# Reading the interface between a minibinder and a HicA toxin

The target is a HicA family toxin from Bacillota, the toxic partner in a type II toxin-antitoxin system.

Target sequence: MRSYTIQKVIEILEKKGFSIEEPENNGVLHCIAPSYKEIKIKTDGVTHYFKVLTKYTTHFEKALEWAGVENLEDVA

The starting design is a helical minibinder of 91 residues: SRRDAQAIERFLREMEAALKKGDKKRAEKVIERGFGNPANVRFFSDVDNNGGGVSIETLQDAIEDKDFKKALTILAGMRKRFAELLRAASQ

In silico complex, binder last:
Amino acid sequence: MRSYTIQKVIEILEKKGFSIEEPENNGVLHCIAPSYKEIKIKTDGVTHYFKVLTKYTTHFEKALEWAGVENLEDVA
Amino acid sequence: SRRDAQAIERFLREMEAALKKGDKKRAEKVIERGFGNPANVRFFSDVDNNGGGVSIETLQDAIEDKDFKKALTILAGMRKRFAELLRAASQ
């Protein structure tokens, strides 16, 4: 699976219609879109991982799949 | 590093204990705590890329389904990959 920088992850999520906020300023990004489940990202700028509902992954494509994003062309 | 290896060993021990008791909530807490340590995050990524059908994602699926026998089998595969990494680091 491909590794992505946090900047690239944010770029791709915004293109897919997610609004991205860090409400607690604690490295936890809340990525919200009308058609998809929320994706939470924990990042320290070097390492990051994703949470969708109750499940965790280190892979962006898996997080997108869990959130219900059907077209992964921009990620692959 | 030795600290990274200790973090991974702790995750593996704690997860095994939770799964042997069939304690879904405890297993989920171990997952959450595990992701709080970058050494574990890197290990989970390595297993996902090199472990075939064994991964942190399939472990979580088994826990969600309360299939603790399957979860223990997946964890054993993760432990095997950890042993491989330790041997490679000693070369």

The site centers on a target strand carrying K55, Y56 and T57. Around it, the target presents Y49 on a strand, T47, T58 and H59 on loops, and W66 on a helix.

At the start, binder helix 2 lays I31, E32 and F35 against target Y56. Helix 3 meets the loops, and helix 4 sets E57, Q60, D61 and E64 along the central strand. From here on, residues belong to the binder unless marked as the target's.

Each variant is built on the best design so far, called the template. However plausible they look, the structures and binding effects described here are all computed, not measured.

## Helices 2 and 3, facing the target's Y56 and loops

Is R33→K a mutation that gains affinity?

Result: No, predicted affinity is about the same. Neither arginine nor lysine makes a lasting target contact from this helix 2 position, and the positive charge is preserved. The template keeps R33.

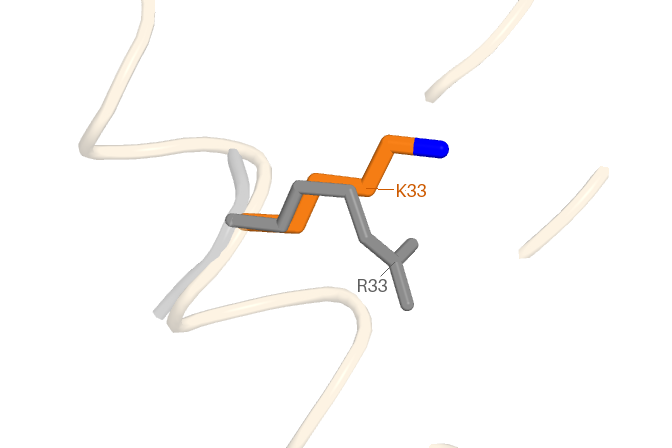
R33→K, with the old side chain in gray and the new in orange; target residues, blue in these close-ups, are too distant to appear here. Each close-up shows one of several predicted models, with close polar atoms joined by dashes; a bond that most other predictions lack is treated as absent in the text.

Is it correct to say that S45→K outperforms the template?

Result: Correct, it is predicted to bind better. Lysine on helix 3 rests against target T58, as serine does. Elsewhere, E57 gains packing with target K62 and E64 with target K55, while V41 leaves target T47. The benefit may come from this wider adjustment of the interface. K45 is carried forward.

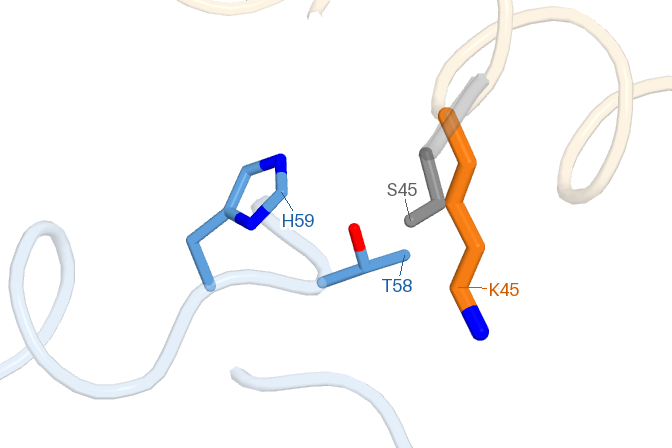
S45→K beside target T58 and H59.

How does predicted affinity change with I31→F?

Result: It falls sharply. Isoleucine on helix 2 sits against target Y56, but with phenylalanine the binder has no reliable placement. A rigid ring may be too bulky for this space. I31 stays.

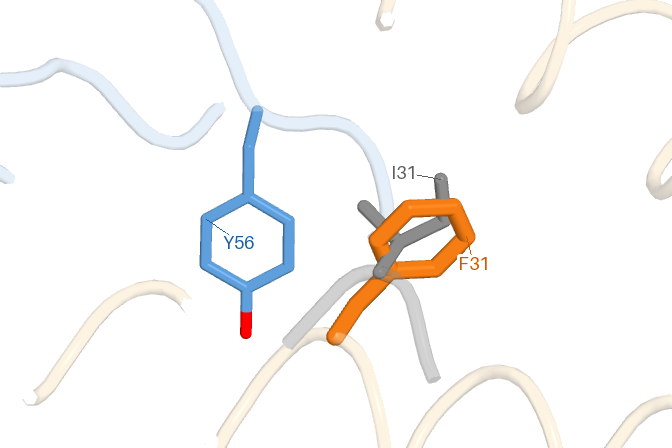
I31→F beside target Y56.

Would a variant with E32→A and F68→Y be preferred over the template?

Result: Yes, it is expected to bind better. Alanine on helix 2 retains the contact that glutamate makes with target Y56, suggesting that a methyl group is enough. Position 68, on helix 5, has no consistent target contact in either form. Neither mutation can be credited alone, and both enter the template.

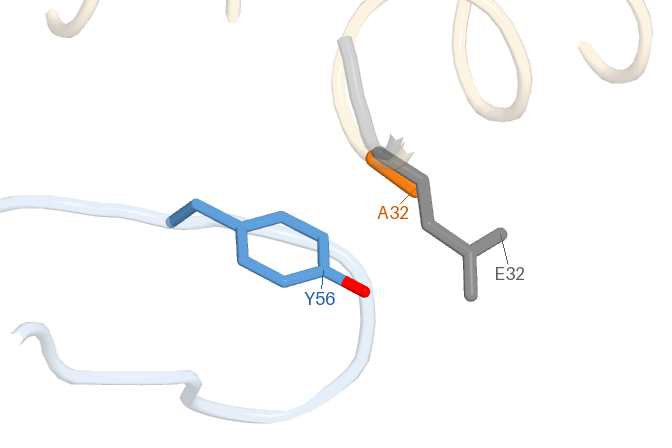
E32→A beside target Y56.

## The target's central strand and its flanks

Should E64→K bind worse than the template?

Result: Yes, it is predicted to bind far worse. E64 on helix 4 lies against target K55 and forms a salt bridge with it. Lysine keeps neither interaction, plausibly because like charges repel. E28 also loses its hydrogen bond and packing with target T54, and E57 leaves target K62, although P38 picks up target T47. E64 stays.

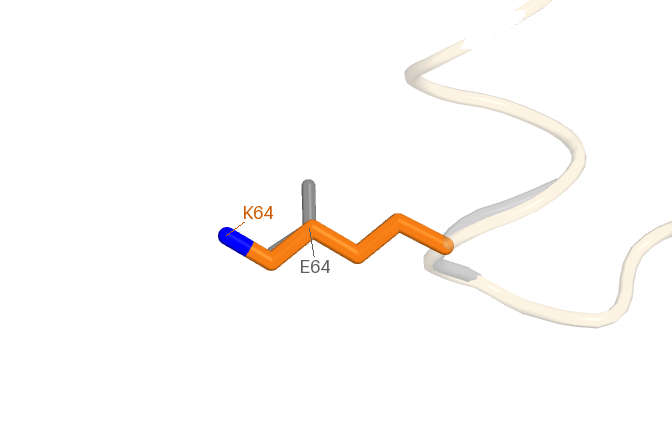
E64→K, with the old binder overlaid on the new pose and no target residue near enough to draw.

Do A32→I and V41→Y together gain affinity?

Result: No, they greatly reduce predicted affinity. Isoleucine still meets target Y56. On helix 3, where valine only grazes target T58, tyrosine spreads across target T47, H48, Y49 and T58 and hydrogen-bonds to the backbone of target H48. However, E28 lets go of target T54, and D61 loses its hydrogen bond to target W66. The added bulk may win local contacts at the expense of the overall fit. Neither mutation is kept.

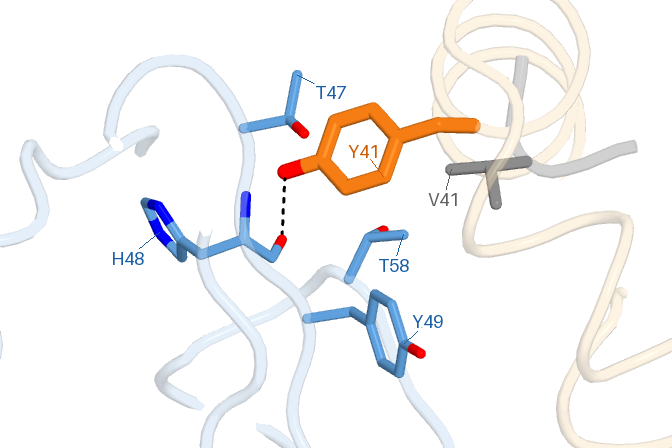
V41→Y among target T47, H48, Y49 and T58.

Is it fair to say that D48→S, E57→S and D61→M together outperform the template?

Result: No, modelled binding is far weaker, with no dependable pose. In the template, D48 hydrogen-bonds to target H59, while E57 hydrogen-bonds to target T57 and nestles against target T57, K62 and W66. D61 forms a salt bridge with target K55 and a hydrogen bond with target W66. Removing these carboxylates probably dismantles a polar network. The template is unchanged.

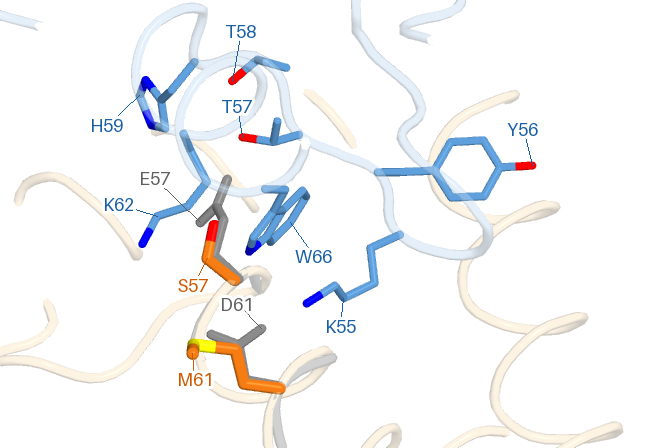
E57→S and D61→M, overlaid on the earlier pose, near target K55, T57, K62 and W66.

What happens to predicted affinity with E28→H, G36→Y and Q60→M?

Result: It drops steeply, and the binder's placement becomes uncertain. E28 normally hydrogen-bonds to target T54, while G36, also on helix 2, has no regular partner. Q60 lies along target K55 and Y56 and hydrogen-bonds to the latter's backbone. Methionine lacks the amide for that bond, but any of these mutations could be responsible. None is kept.

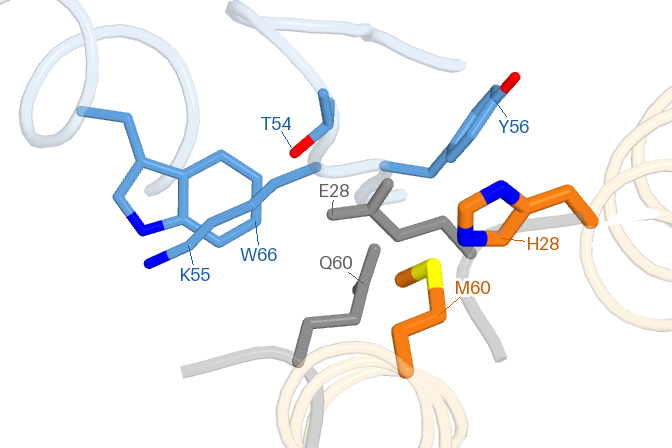
Q60→M and E28→H with target T54, K55, Y56 and W66.

Would a variant with F35→I, E57→R and D61→T be preferred for engaging the target?

Result: No, the template is predicted to bind far better, and the variant finds no convincing pose. It gives up the helix 2 ring that touches target Y49, Y56 and T57, along with the acids facing target K55 and K62. Lost packing and unfavorable charge may both contribute. The template stands.

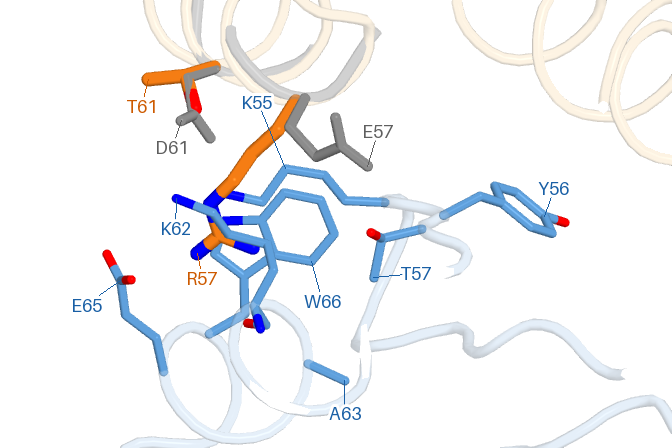
E57→R and D61→T, overlaid on the earlier pose, near target K55, T57, K62 and W66.

Should we expect E57→D to bind worse than the template?

Result: Yes, computed binding is much weaker. Aspartate keeps the hydrogen bond to target T57 and the contact with target K62, but loses packing against target T57 and W66. The links from E28 to target T54 and from D61 to target W66 also go. New hydrogen bonds, from the F35 backbone to target Y49 and from D48 to target T58, do not compensate. Since the charge is the same, glutamate's extra length appears to matter. E57 stays.

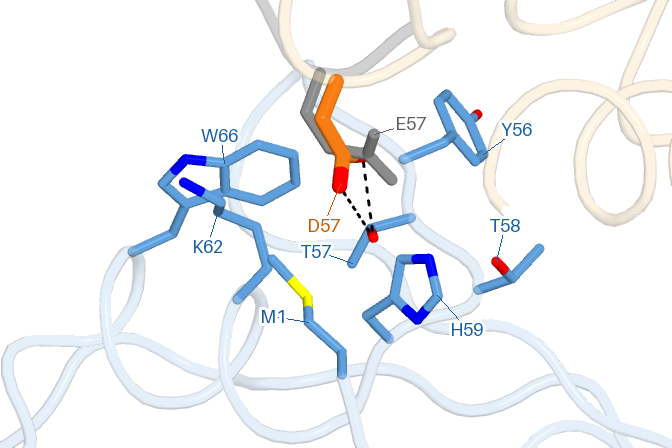
E57→D near target T57, K62 and W66.

Does Q60→Y bring a gain in affinity?

Result: No, predicted affinity is much lower, and no trustworthy complex emerges. Glutamine's slim side chain fits along target K55 and Y56 and reaches the strand's backbone, a geometry that tyrosine probably cannot reproduce. Q60 stays.

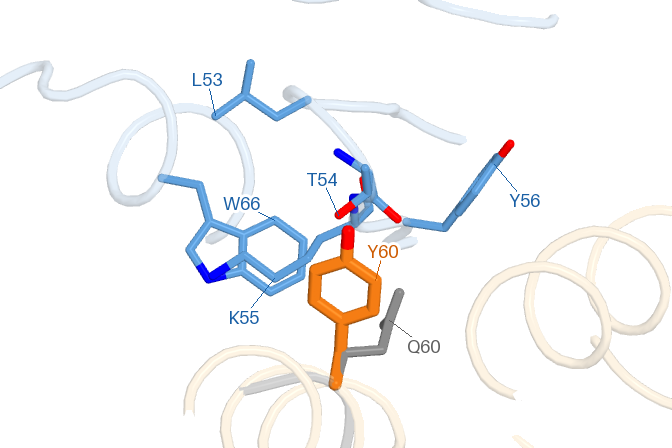
Q60→Y, overlaid on the earlier pose, near target T54, K55, Y56 and W66.

Is it correct that E57→Y outperforms the template?

Result: Incorrect, it is predicted to underperform by a wide margin and cannot be placed reliably. Tyrosine removes the negative charge near target K62 and may crowd the space that glutamate occupies between target T57 and W66. E57 is retained.

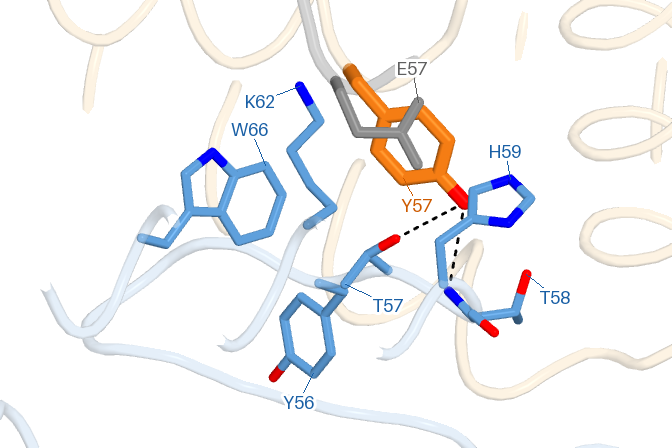
E57→Y near target T57, K62 and W66.

## The target's H59 loop and the neighboring strands

How does predicted affinity respond to D48→E, N50→A and S55→T?

Result: It rises. Glutamate on helix 3 preserves aspartate's hydrogen bond to target H59 and adds packing against it, plausibly through its longer reach. Position 50 on the same helix and position 55 in a loop make no stable target contact before or after. Position 48 is the visible explanation, though its effect is not isolated. All three mutations join the template.

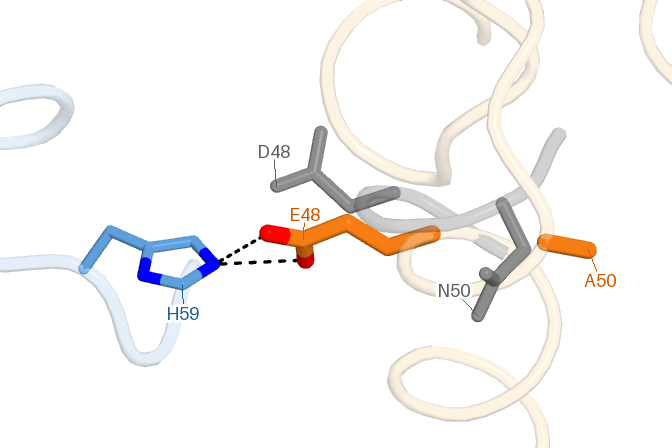
D48→E and N50→A with target H59.

Would E28→H with F35→L be preferred over the template?

Result: No, the predictions strongly favor the template and leave the variant's pose unresolved. In the template, E28 hydrogen-bonds to target T54, and F35 presses against target Y56 and T57. Histidine may not reproduce that bond, and leucine lacks a flat aromatic face, but the effects cannot be separated. Neither is kept.

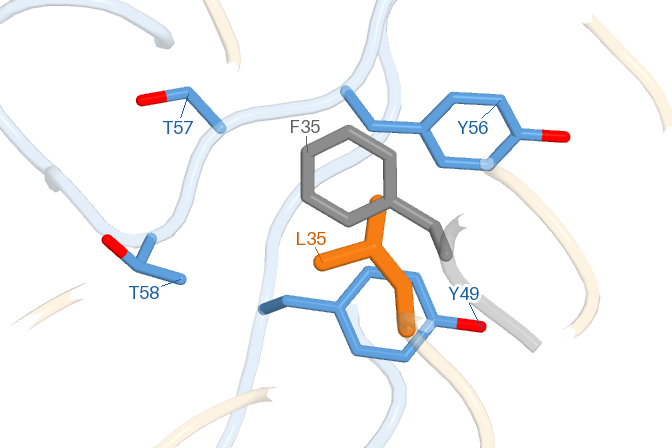
F35→L with target Y49, Y56, T57 and T58.

Should a variant with I31→L, V41→W and E64→D bind worse than the template?

Result: Yes, it is predicted to bind far worse, with no clear bound arrangement. In this template, I31 only brushes target Y56, V41 rests on target Y49, and E64 pairs with target K55. Tryptophan may be too large, or aspartate too short for the salt bridge. The template is unchanged.

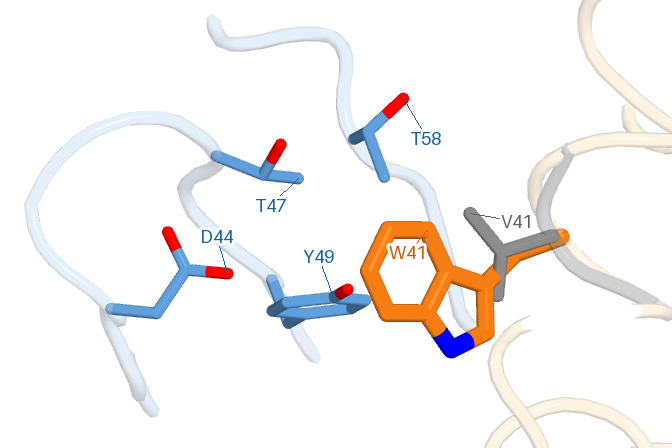
V41→W, overlaid on the earlier pose, with target D44, T47, Y49 and T58.

Is the combination of I31→V, A32→W and K45→R a gain in affinity?

Result: No, it reduces predicted affinity. Valine meets target Y56 more fully than isoleucine does, and tryptophan keeps alanine's contact with that ring. Lysine skims target T47 and T58, whereas arginine skims only the latter. F35 gains packing with target Y49. These contacts do not explain the decline, and none of the mutations is kept.

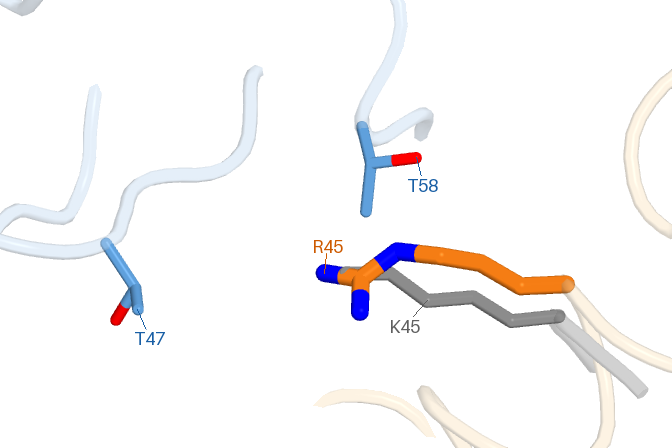
K45→R with target T47 and T58.

Is it accurate to say that E64→F outperforms the template?

Result: No, modelled binding is far weaker. Phenylalanine makes only glancing contact with target T54 and K55, and the salt bridge disappears. That loss probably outweighs the packing gained by I31 on target Y56 and by F35 on target Y49. E64 stays.

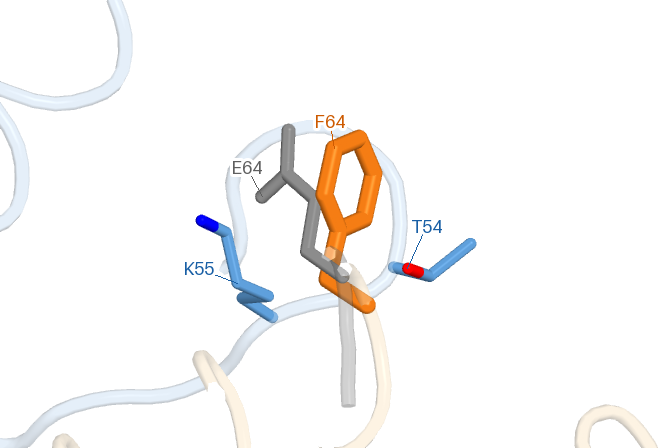
E64→F with target T54 and K55.

What do A32→E, G34→A and E48→D do to predicted affinity?

Result: It falls. E32 keeps the packing with target Y56 and adds a hydrogen bond, and F35 gains contact with target Y49. Position 34 on helix 2 has no settled target contact either way. D48 still hydrogen-bonds to target H59 but no longer packs against it. Two mutations reverse earlier changes, which is consistent with a preference for A32 and E48 without proving either. The template stands.

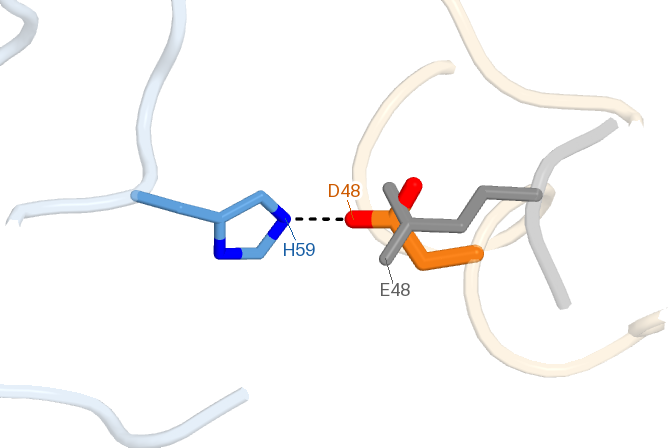
E48→D beside target H59.

Would E48→Y be preferred over the template?

Result: No, the two are predicted to bind about equally. Tyrosine lies against target H59 without glutamate's hydrogen bond, while K45 gains a hydrogen bond to target T47. Ring packing or the new bond may make up the difference. E48 stays.

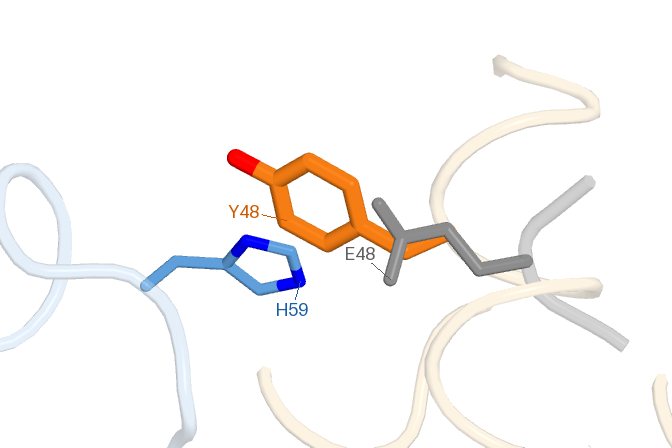
E48→Y beside target H59.

## The whole interface

The best design carries E32→A, S45→K, D48→E, N50→A, S55→T and F68→Y. It is predicted to bind far better than the starting design, and its interface is modelled with confidence.

Final sequence: SRRDAQAIERFLREMEAALKKGDKKRAEKVIARGFGNPANVRFFKDVENAGGGVTIETLQDAIEDKDYKKALTILAGMRKRFAELLRAASQ

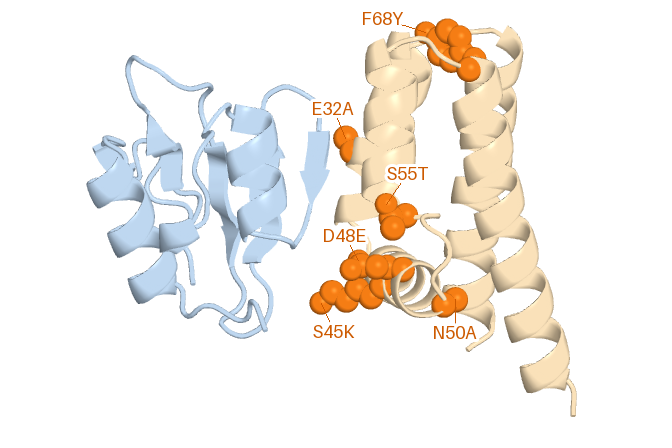
The final complex, with the target in pale blue, the binder in pale orange and side chains that differ from the start as orange spheres.

Against this target, the predictions favor an acidic, precisely fitted helix 4. Position 57 prefers glutamate, which reaches target T57, K62 and W66, over either aspartate or tyrosine. Q60 supplies an amide for the backbone of target Y56, while D61 and E64 pair with target K55. Single mutations support the choices at 57, 60 and 64, whereas the case for D61 rests on contacts and combined mutations.

On helix 2, the predictions favor isoleucine over phenylalanine at 31. Combined mutations also point, less firmly, to glutamate at 28 for target T54, and to a small residue at 32 and phenylalanine at 35 for target Y56. On helix 3, the preferences are lysine at 45 and, more tentatively, compact valine at 41 and a side chain at 48 that packs against target H59, whether glutamate or tyrosine.

The predictions argue against shortening, neutralizing or reversing the helix 4 acids, and against large rings at 31, 57, 60 and probably 41. An extra contact is a poor trade when it unsettles the ones already in place.